Researcher: How does a nanobody grip a surface of charged side chains, small nonpolar patches and exposed loop backbone? That is the problem posed by this AB hydrolase-1 domain-containing protein from Gammaproteobacteria.

Target: MKRTVVLLHGLWMPGLAMHWLAGRLQAAGYDTEVFSYLSVADGPDRAVQALVDKIGTREVDLVAHSLGGLIAMQALREATHLKVGRLVCIGAPLGGSGAASGLLRLPMAALLLGQSAALLREGFPEWTGAAEVGAIAGSVPHGLGALFAGFAGEHDGTVAVDETRLAGLKDHVVIPASHSGLLFSALAAEQTVAFLSTGRFAGQGA

Starting nanobody: DVQLQASGGGSVQAGGSLRLSCVASQNLSSFFAMGWYRQVPGSQRERVALIRRRKIHYAGSVEGRFTISRDNAKNSIYLQMNNLKPEDSAVYYCRAVNYRDYWGQGTQVTVSS

This is the structural model for those sequences.
Amino acid sequence: MKRTVVLLHGLWMPGLAMHWLAGRLQAAGYDTEVFSYLSVADGPDRAVQALVDKIGTREVDLVAHSLGGLIAMQALREATHLKVGRLVCIGAPLGGSGAASGLLRLPMAALLLGQSAALLREGFPEWTGAAEVGAIAGSVPHGLGALFAGFAGEHDGTVAVDETRLAGLKDHVVIPASHSGLLFSALAAEQTVAFLSTGRFAGQGA
Amino acid sequence: DVQLQASGGGSVQAGGSLRLSCVASQNLSSFFAMGWYRQVPGSQRERVALIRRRKIHYAGSVEGRFTISRDNAKNSIYLQMNNLKPEDSAVYYCRAVNYRDYWGQGTQVTVSS
């Protein structure tokens, strides 16, 4: 039996942004639910608790874009009773966002990041939980992130590939897409399905 | 493949200091994260200190007492441990991470009362 997949959107995005990817997962035989939260107005604690409540006692998988990946990981760290098998993080700055750090230096700019500014800036040191976590990074540099972060390597225009890496991930893949483009990439959808079904991205294993 | 050789462990009285060293068999720039972990028999291995590019993460129990550093020219990372306590006694392992997760052999630290 395939677990239900709960999808989390990123900063400044409504839950509807996940609709195309959810449709691709449904075509692959997954039941899906889109989790919506107020990415600017909600603090991480409220979004985390709402996600914990939504999952309840069910066994699920998670797919999360950008900030949504940080919310999902925080929930798994805080609520160890959750039965999450696999988490796919798409364009998520799991180790902290240089673009968010740069933006926070500007007057009034903290309002754009909202209550999640600290989480975006800091990320996590590593992953040690039971869920298998895979990360998909984009390498097409379209976006405004470079204005606020001096990217030294590949990036998706908002999040550097290095920012999506984290000690303890089960797998990591880079694909040619921009930050928002990841949500509408056939390759990202295919890699998401591969990880949810096998615990690895396609073309990564021996 | 990548090899990590940890050294510098030993016995010391509470309040003392030790410095651990870990030499990698290849350039440290090839890793996105490097750090020190410790394990007491019967427990899970726990993070002590981790360097991730521009950020350093310490366990709360060692913050202010331990300092992690790196020397790229010597392919080495270090853990300076000051004001040691009996509860710091453990086997200390160095770790380096790129597309794979590499661990050193470990070095014993014993802190007596």
């Amino acid at each position: 039996m395939k677990r239900t997949v709960v999808l989390l959107h990123g900063l400044w995005m409504p839950g509807l942004a996940m609709h195309w990817l959810a449709g691709r997962l449904q075509a692959a035989g997954y039941d899906t639910e889109v989790f919506s939260y107020l990415s600017v107005a909600d603090g991480p604690d409220r979004a985390v608790q709402a996600l914990v409540d939504k999952i309840g006692t069910r066994e699920v998988d998670l797919v999360a874009h950008s900030l949504g990946g940080l919310i999902a990981m925080q929930a798994l760290r805080e609520a160890t009773h959750l039965k999450v098998g696999r988490l796919v993080c798409i364009g998520a700055p799991l180790g902290g966002s240089g673009a968010a750090s740069g933006l926070l230096r500007l007057p009034m700019a903290a309002l754009l990041l909202g209550q999640s500014a600290a989480l975006l800036r800091e990320g996590f040191p590593e992953w040690t939980g039971a869920a298998e976590v895979g990360a998909i990074a984009g390498s097409v540099p379209h976006g405004l992130g470079a204005l606020f972060a001096g990217f030294a390597g590949e990036h998706d225009g908002t999040v550097a590939v290095d920012e999506t890496r984290l000690a303890g991930l089960k797998d990591h893949v880079v694909i040619p897409a921009s930050h928002s483009g990841l949500l509408f990439s056939a390759l990202a959808a295919e890699q998401t399905v591969a990880f949810l079904s096998t615990g690895r991205f396609a073309g990564q294993g021996a | 493949d990548v090899q990590l050789q940890a050294s510098g462990g030993g016995s010391v009285q509470a309040g003392g200091s030790l410095r651990l060293s870990c030499v990698a068999s290849q350039n440290l720039s090839s890793f996105f994260a490097m750090g020190w972990y410790r394990q007491v028999p019967g427990s899970q291995r726990e993070r002590v200190a981790l360097i991730r590019r521009r950020k350093i993460h310490y366990a709360g129990s060692v913050e202010g007492r331990f300092t992690i550093s790196r020397d790229n020219a010597k392919n080495s990372i270090y853990l300076q441990m000051n004001n040691l306590k009996p509860e710091d006694s453990a086997v200390y392992y160095c770790r380096a991470v790129n597309y794979r997760d590499y661990w050193g052999q470990g070095t014993q630290v014993t802190v007596s009362s």

Modeller: All structures and outcomes here are computed, with no experimental check. Numbering is sequential along each chain, without an antibody scheme.

Researcher: Does p.Phe32Tyr with p.Leu50His reduce binding?

Modeller: Yes, predicted binding falls. In the starting nanobody, CDR1 Phe32 rests against target Arg165, Leu166 and Ala167, and CDR2 Leu50 against target Pro125. Both substitutions add polarity, which may suit these contacts poorly, but the variant has no reliable pose to tell us.

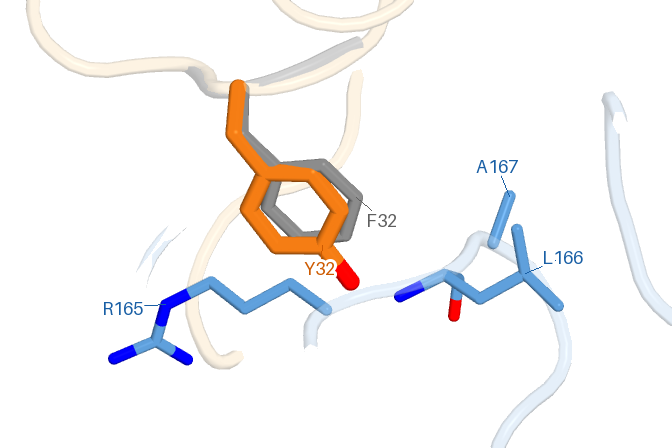
Substitution p.Phe32Tyr overlaid on the earlier pose near Arg165, Leu166 and Ala167, with old side chains gray, new ones orange and target residues blue. The close-ups each come from a single predicted structure, whose polar contacts are dashed; the discussion ignores those that don't recur across predictions.

Researcher: Does p.Leu50Met with p.Lys55Leu gain or lose affinity?

Modeller: It loses predicted affinity, and its placement is uncertain. CDR2 Lys55 hydrogen-bonds to the backbone of target Gly95, Arg121 and Glu122, which a leucine side chain cannot do. Methionine beside target Pro125 could also contribute.

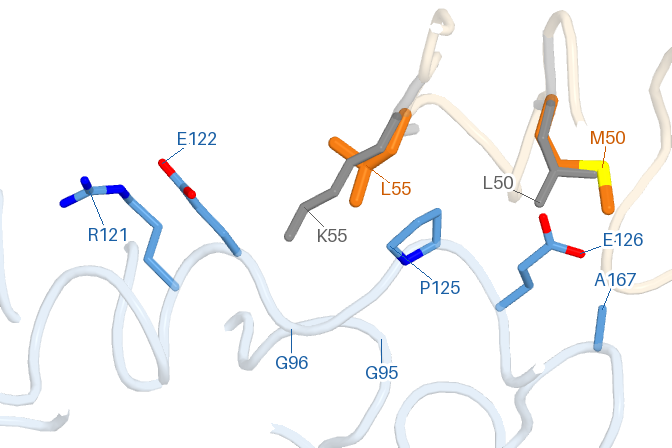
Substitutions p.Leu50Met and p.Lys55Leu overlaid on the earlier pose near Gly95, Arg121, Glu122 and Pro125.

Researcher: Does p.Phe32Trp lose affinity?

Modeller: No, it gains predicted affinity and becomes the current lead. Tryptophan keeps target Arg165 and trades Leu166 and Ala167 for Leu169 and His172, so the larger ring seems to span this patch better. Binder Tyr99 also gains packing against His172, while binder Arg52 stops packing against target Gly95.

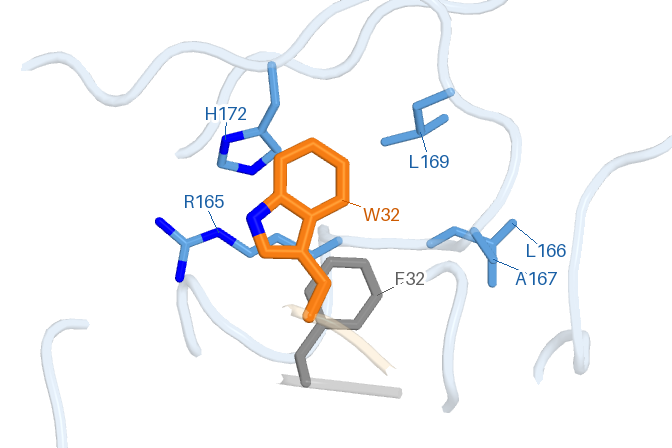
Substitution p.Phe32Trp with target Arg165, Leu166, Ala167, Leu169 and His172.

Researcher: Would p.Arg95Gln bind better or worse than the current lead?

Modeller: Far worse, by prediction, with no dependable pose. CDR3 Arg95 forms a salt bridge with target Glu126. Glutamine is shorter and neutral, so losing that charge pair is the likely cause.

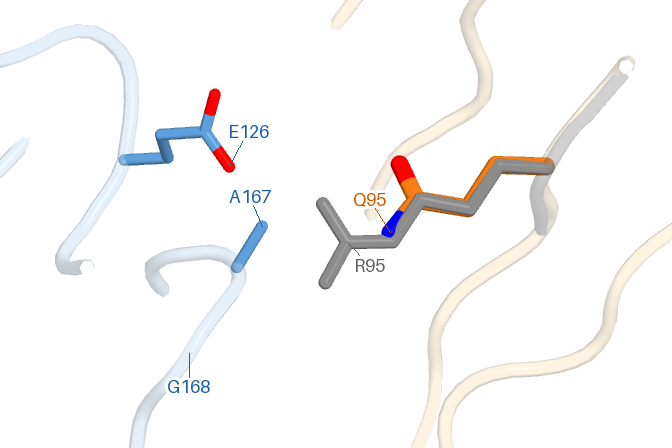
Substitution p.Arg95Gln overlaid on the earlier pose near Glu126.

Researcher: Would p.Val97Ile with p.Tyr99Ala be worth keeping?

Modeller: No, predicted binding declines sharply. In CDR3, Val97 touches target Ala167, while Tyr99 lies against target His172 and hydrogen-bonds to its backbone. Isoleucine might crowd its spot and alanine removes the ring, but the pose is unresolved and neither can be singled out.

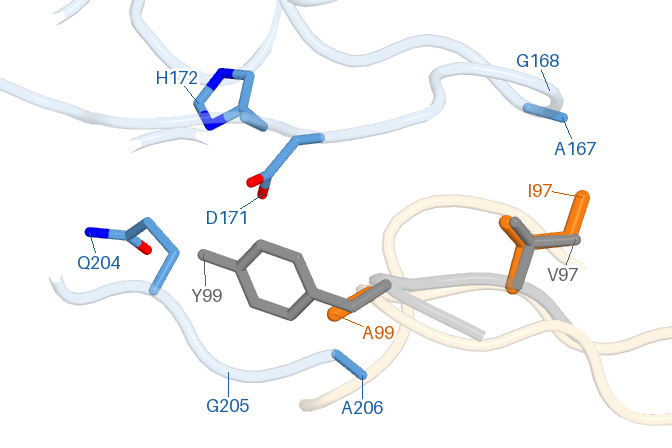
Substitutions p.Val97Ile and p.Tyr99Ala overlaid on the earlier pose near Ala167 and His172.

Researcher: Does p.Arg53His with p.Tyr99Trp reduce binding?

Modeller: Yes, greatly, in the prediction. CDR2 Arg53 packs and forms a salt bridge with target Asp162. Histidine is shorter and mostly neutral, while tryptophan adds bulk where Tyr99 meets target His172. Without a trustworthy pose, either could be responsible.

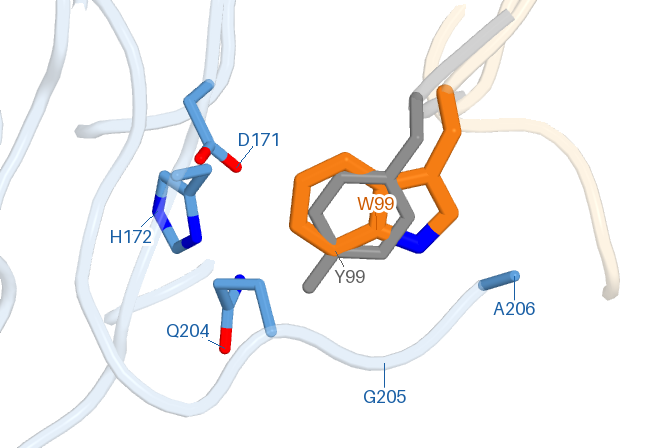
Substitution p.Tyr99Trp with target Asp171 and His172.

Researcher: Does p.Arg52Leu gain or lose affinity?

Modeller: It loses predicted affinity and has no well-defined pose. CDR2 Arg52 hydrogen-bonds to the backbone of target Asp162 and Arg165. Leucine has no side-chain donors, which probably leaves those groups without a partner.

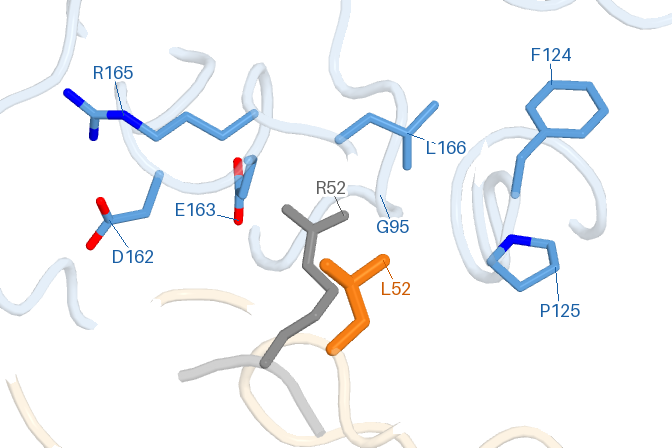
Substitution p.Arg52Leu with target Gly95, Asp162 and Arg165.

Researcher: Does p.Arg53Tyr lose affinity?

Modeller: No, predicted affinity rises, and it becomes the current lead. The salt bridge goes, but tyrosine lies across target Ala160, Asp162 and Glu163, suggesting that broad packing is worth more here than charge. Binder Arg52 gains packing and a backbone hydrogen bond at target Gly95, and binder Arg54 bonds to the backbone of target Ala149. Framework Tyr37 loses its packing against target Glu126.

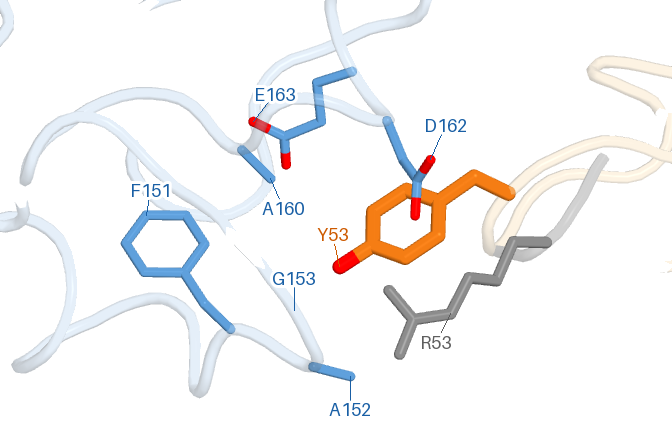
Substitution p.Arg53Tyr with target Ala160, Asp162 and Glu163.

Researcher: Would p.Trp32Asn with p.Arg52His bind better or worse?

Modeller: Much worse in the model, with no settled pose. Asparagine lacks the ring that covers target Arg165, Leu169 and His172. Histidine is probably too short for Arg52's backbone bonds to target Gly95, Asp162 and Arg165. Their effects cannot be separated.

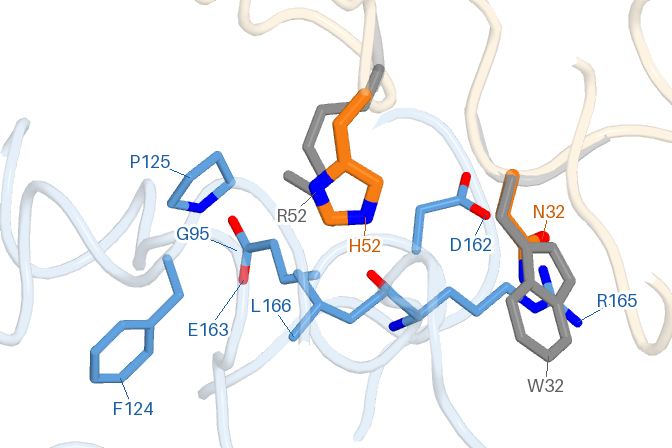
Substitutions p.Trp32Asn and p.Arg52His overlaid on the earlier pose near Gly95, Asp162 and Arg165.

Researcher: Would p.Lys55Arg be worth keeping?

Modeller: No, predicted binding drops steeply. In the current lead, Lys55 touches target Gly95 and hydrogen-bonds to the backbone of Arg121. Arginine only packs against Glu122. The charge is unchanged, so lysine's slimmer tip may be what fits.

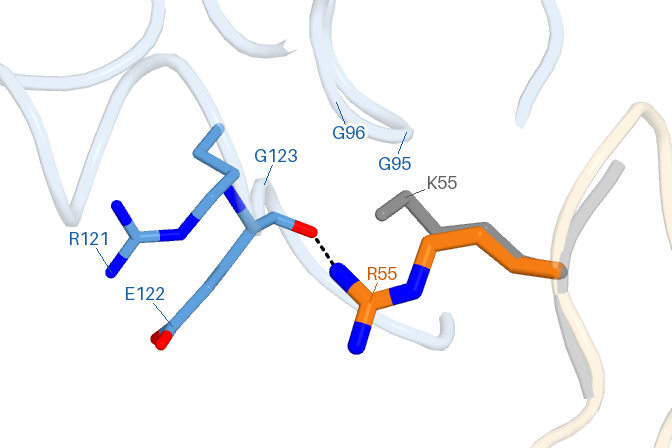
Substitution p.Lys55Arg with target Gly95, Arg121 and Glu122.

Researcher: Does p.Ala33Trp with p.Tyr99Leu reduce binding?

Modeller: Yes, the predicted loss is large. CDR1 Ala33 has no stable target contact, whereas tryptophan meets target Arg165, Leu166 and Ala167. Leu99 exchanges target His172 for Leu169 and Asp171. Meanwhile, framework Tyr37 loses its hydrogen bond to target Glu126, and framework Arg47 loses both its Glu126 salt bridge and its Pro125 packing. The pair may shift the nanobody, buying new contacts at the expense of established ones.

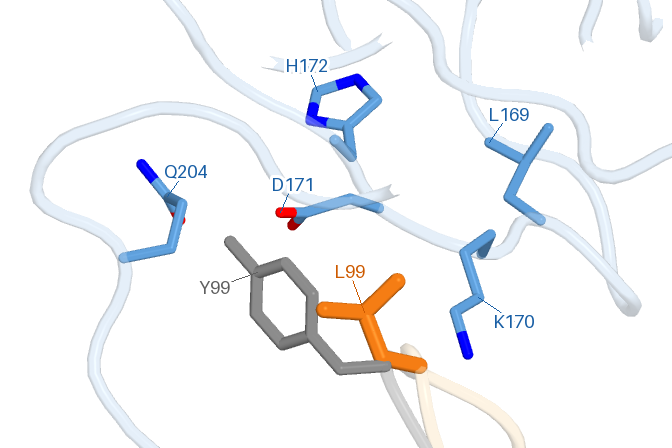
Substitution p.Tyr99Leu with target Leu169, Asp171 and His172.

Researcher: Does p.Leu50Gln gain or lose affinity?

Modeller: It loses a great deal of predicted affinity, and its pose is uncertain. Leu50 only grazes target Pro125 in the current lead, so contacts do not explain a drop this large. Leucine might support the nanobody's own binding surface.

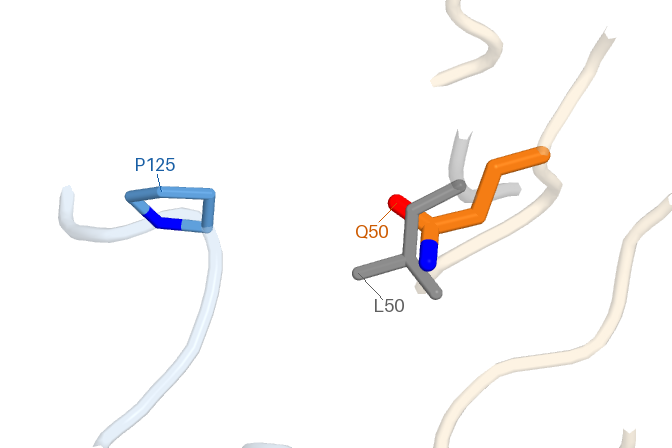
Substitution p.Leu50Gln with target Pro125.

Researcher: Does p.Arg54Lys with p.Tyr99Ile lose affinity?

Modeller: No, it gains predicted affinity and becomes the current lead. In CDR2, Lys54 keeps arginine's backbone hydrogen bond to target Gly150 but drops the one to Ala149. Ile99 gives up target His172 and packs along Lys170 and Asp171 in the same strand region. Binder Trp32 adds target Leu166, and binder Tyr53 bonds to the backbone of target Ala152. The overall fit may be closer, though neither substitution can take the credit alone.

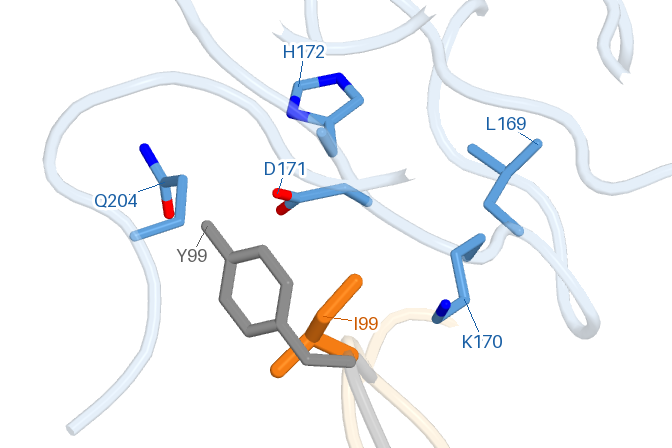
Substitution p.Tyr99Ile with target Lys170, Asp171 and His172.

Researcher: Would p.Arg52Lys bind better or worse?

Modeller: Worse, according to the model. Lysine bonds to the backbone of target Phe124 and Pro125, abandoning Gly95, Asp162 and Arg165. Arginine's branched tip can bridge separate backbone segments, and charge alone apparently cannot replace that.

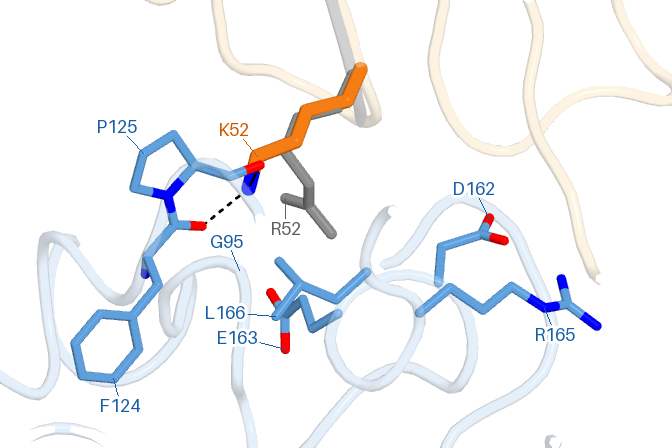
Substitution p.Arg52Lys with target Gly95, Phe124, Pro125, Asp162 and Arg165.

Researcher: Would p.Trp32Phe with p.Lys54Glu be worth keeping?

Modeller: No, predicted binding declines severely. Phe32 retreats from target Leu169 and His172 to the Arg165 to Ala167 stretch. Glu54, lacking lysine's donor group, loses target Gly150 and finds no lasting partner. Binder Tyr53 gains a hydrogen bond to target Asp162 but loses Ala152 and Ala160, and binder Arg52 loses its bond to target Gly95. The earlier comparison at position 32 suggests the smaller ring contributes, and the charge reversal may too.

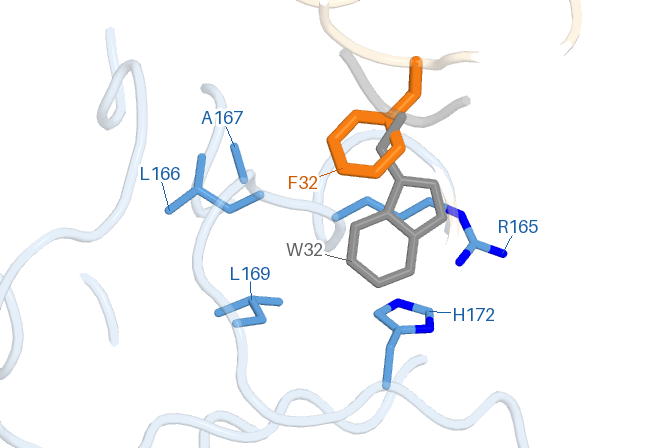
Substitution p.Trp32Phe with target Arg165, Leu166, Ala167, Leu169 and His172.

Researcher: Which design is best overall?

Modeller: The one carrying p.Phe32Trp, p.Arg53Tyr, p.Arg54Lys and p.Tyr99Ile. It is predicted to bind far better than the starting nanobody, with a confidently modelled interface.

Final nanobody: DVQLQASGGGSVQAGGSLRLSCVASQNLSSFWAMGWYRQVPGSQRERVALIRYKKIHYAGSVEGRFTISRDNAKNSIYLQMNNLKPEDSAVYYCRAVNIRDYWGQGTQVTVSS

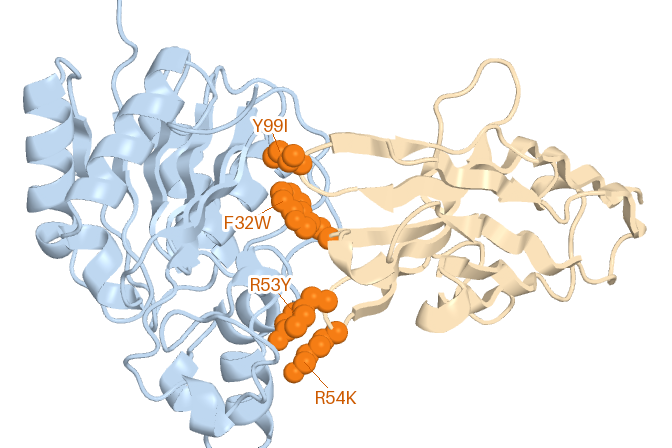
The final complex, with the target pale blue, the binder pale orange and side chains that differ from the start as orange spheres.

Researcher: What does this target want from a binder?

Modeller: The predictions favor broad rings at two binder positions: Trp32 over target Arg165, Leu166, Leu169 and His172, and Tyr53 over Ala160, Asp162 and Glu163. Exposed target backbone appears to need donors of particular shapes, arginine at binder position 52 and lysine at 55. Target Glu126 is held by binder Arg95, Arg47 and Tyr37, while binder His57 and Val97 pack against target Pro125 and Ala167. Binder Lys54 and Ile99 are favored as a pair.

The predictions argue against neutralizing binder Arg95, putting glutamine in place of Leu50, or treating lysine and arginine as interchangeable at 52 and 55. They also caution against added bulk that comes with lost contacts to target Glu126, although that evidence comes from a double substitution.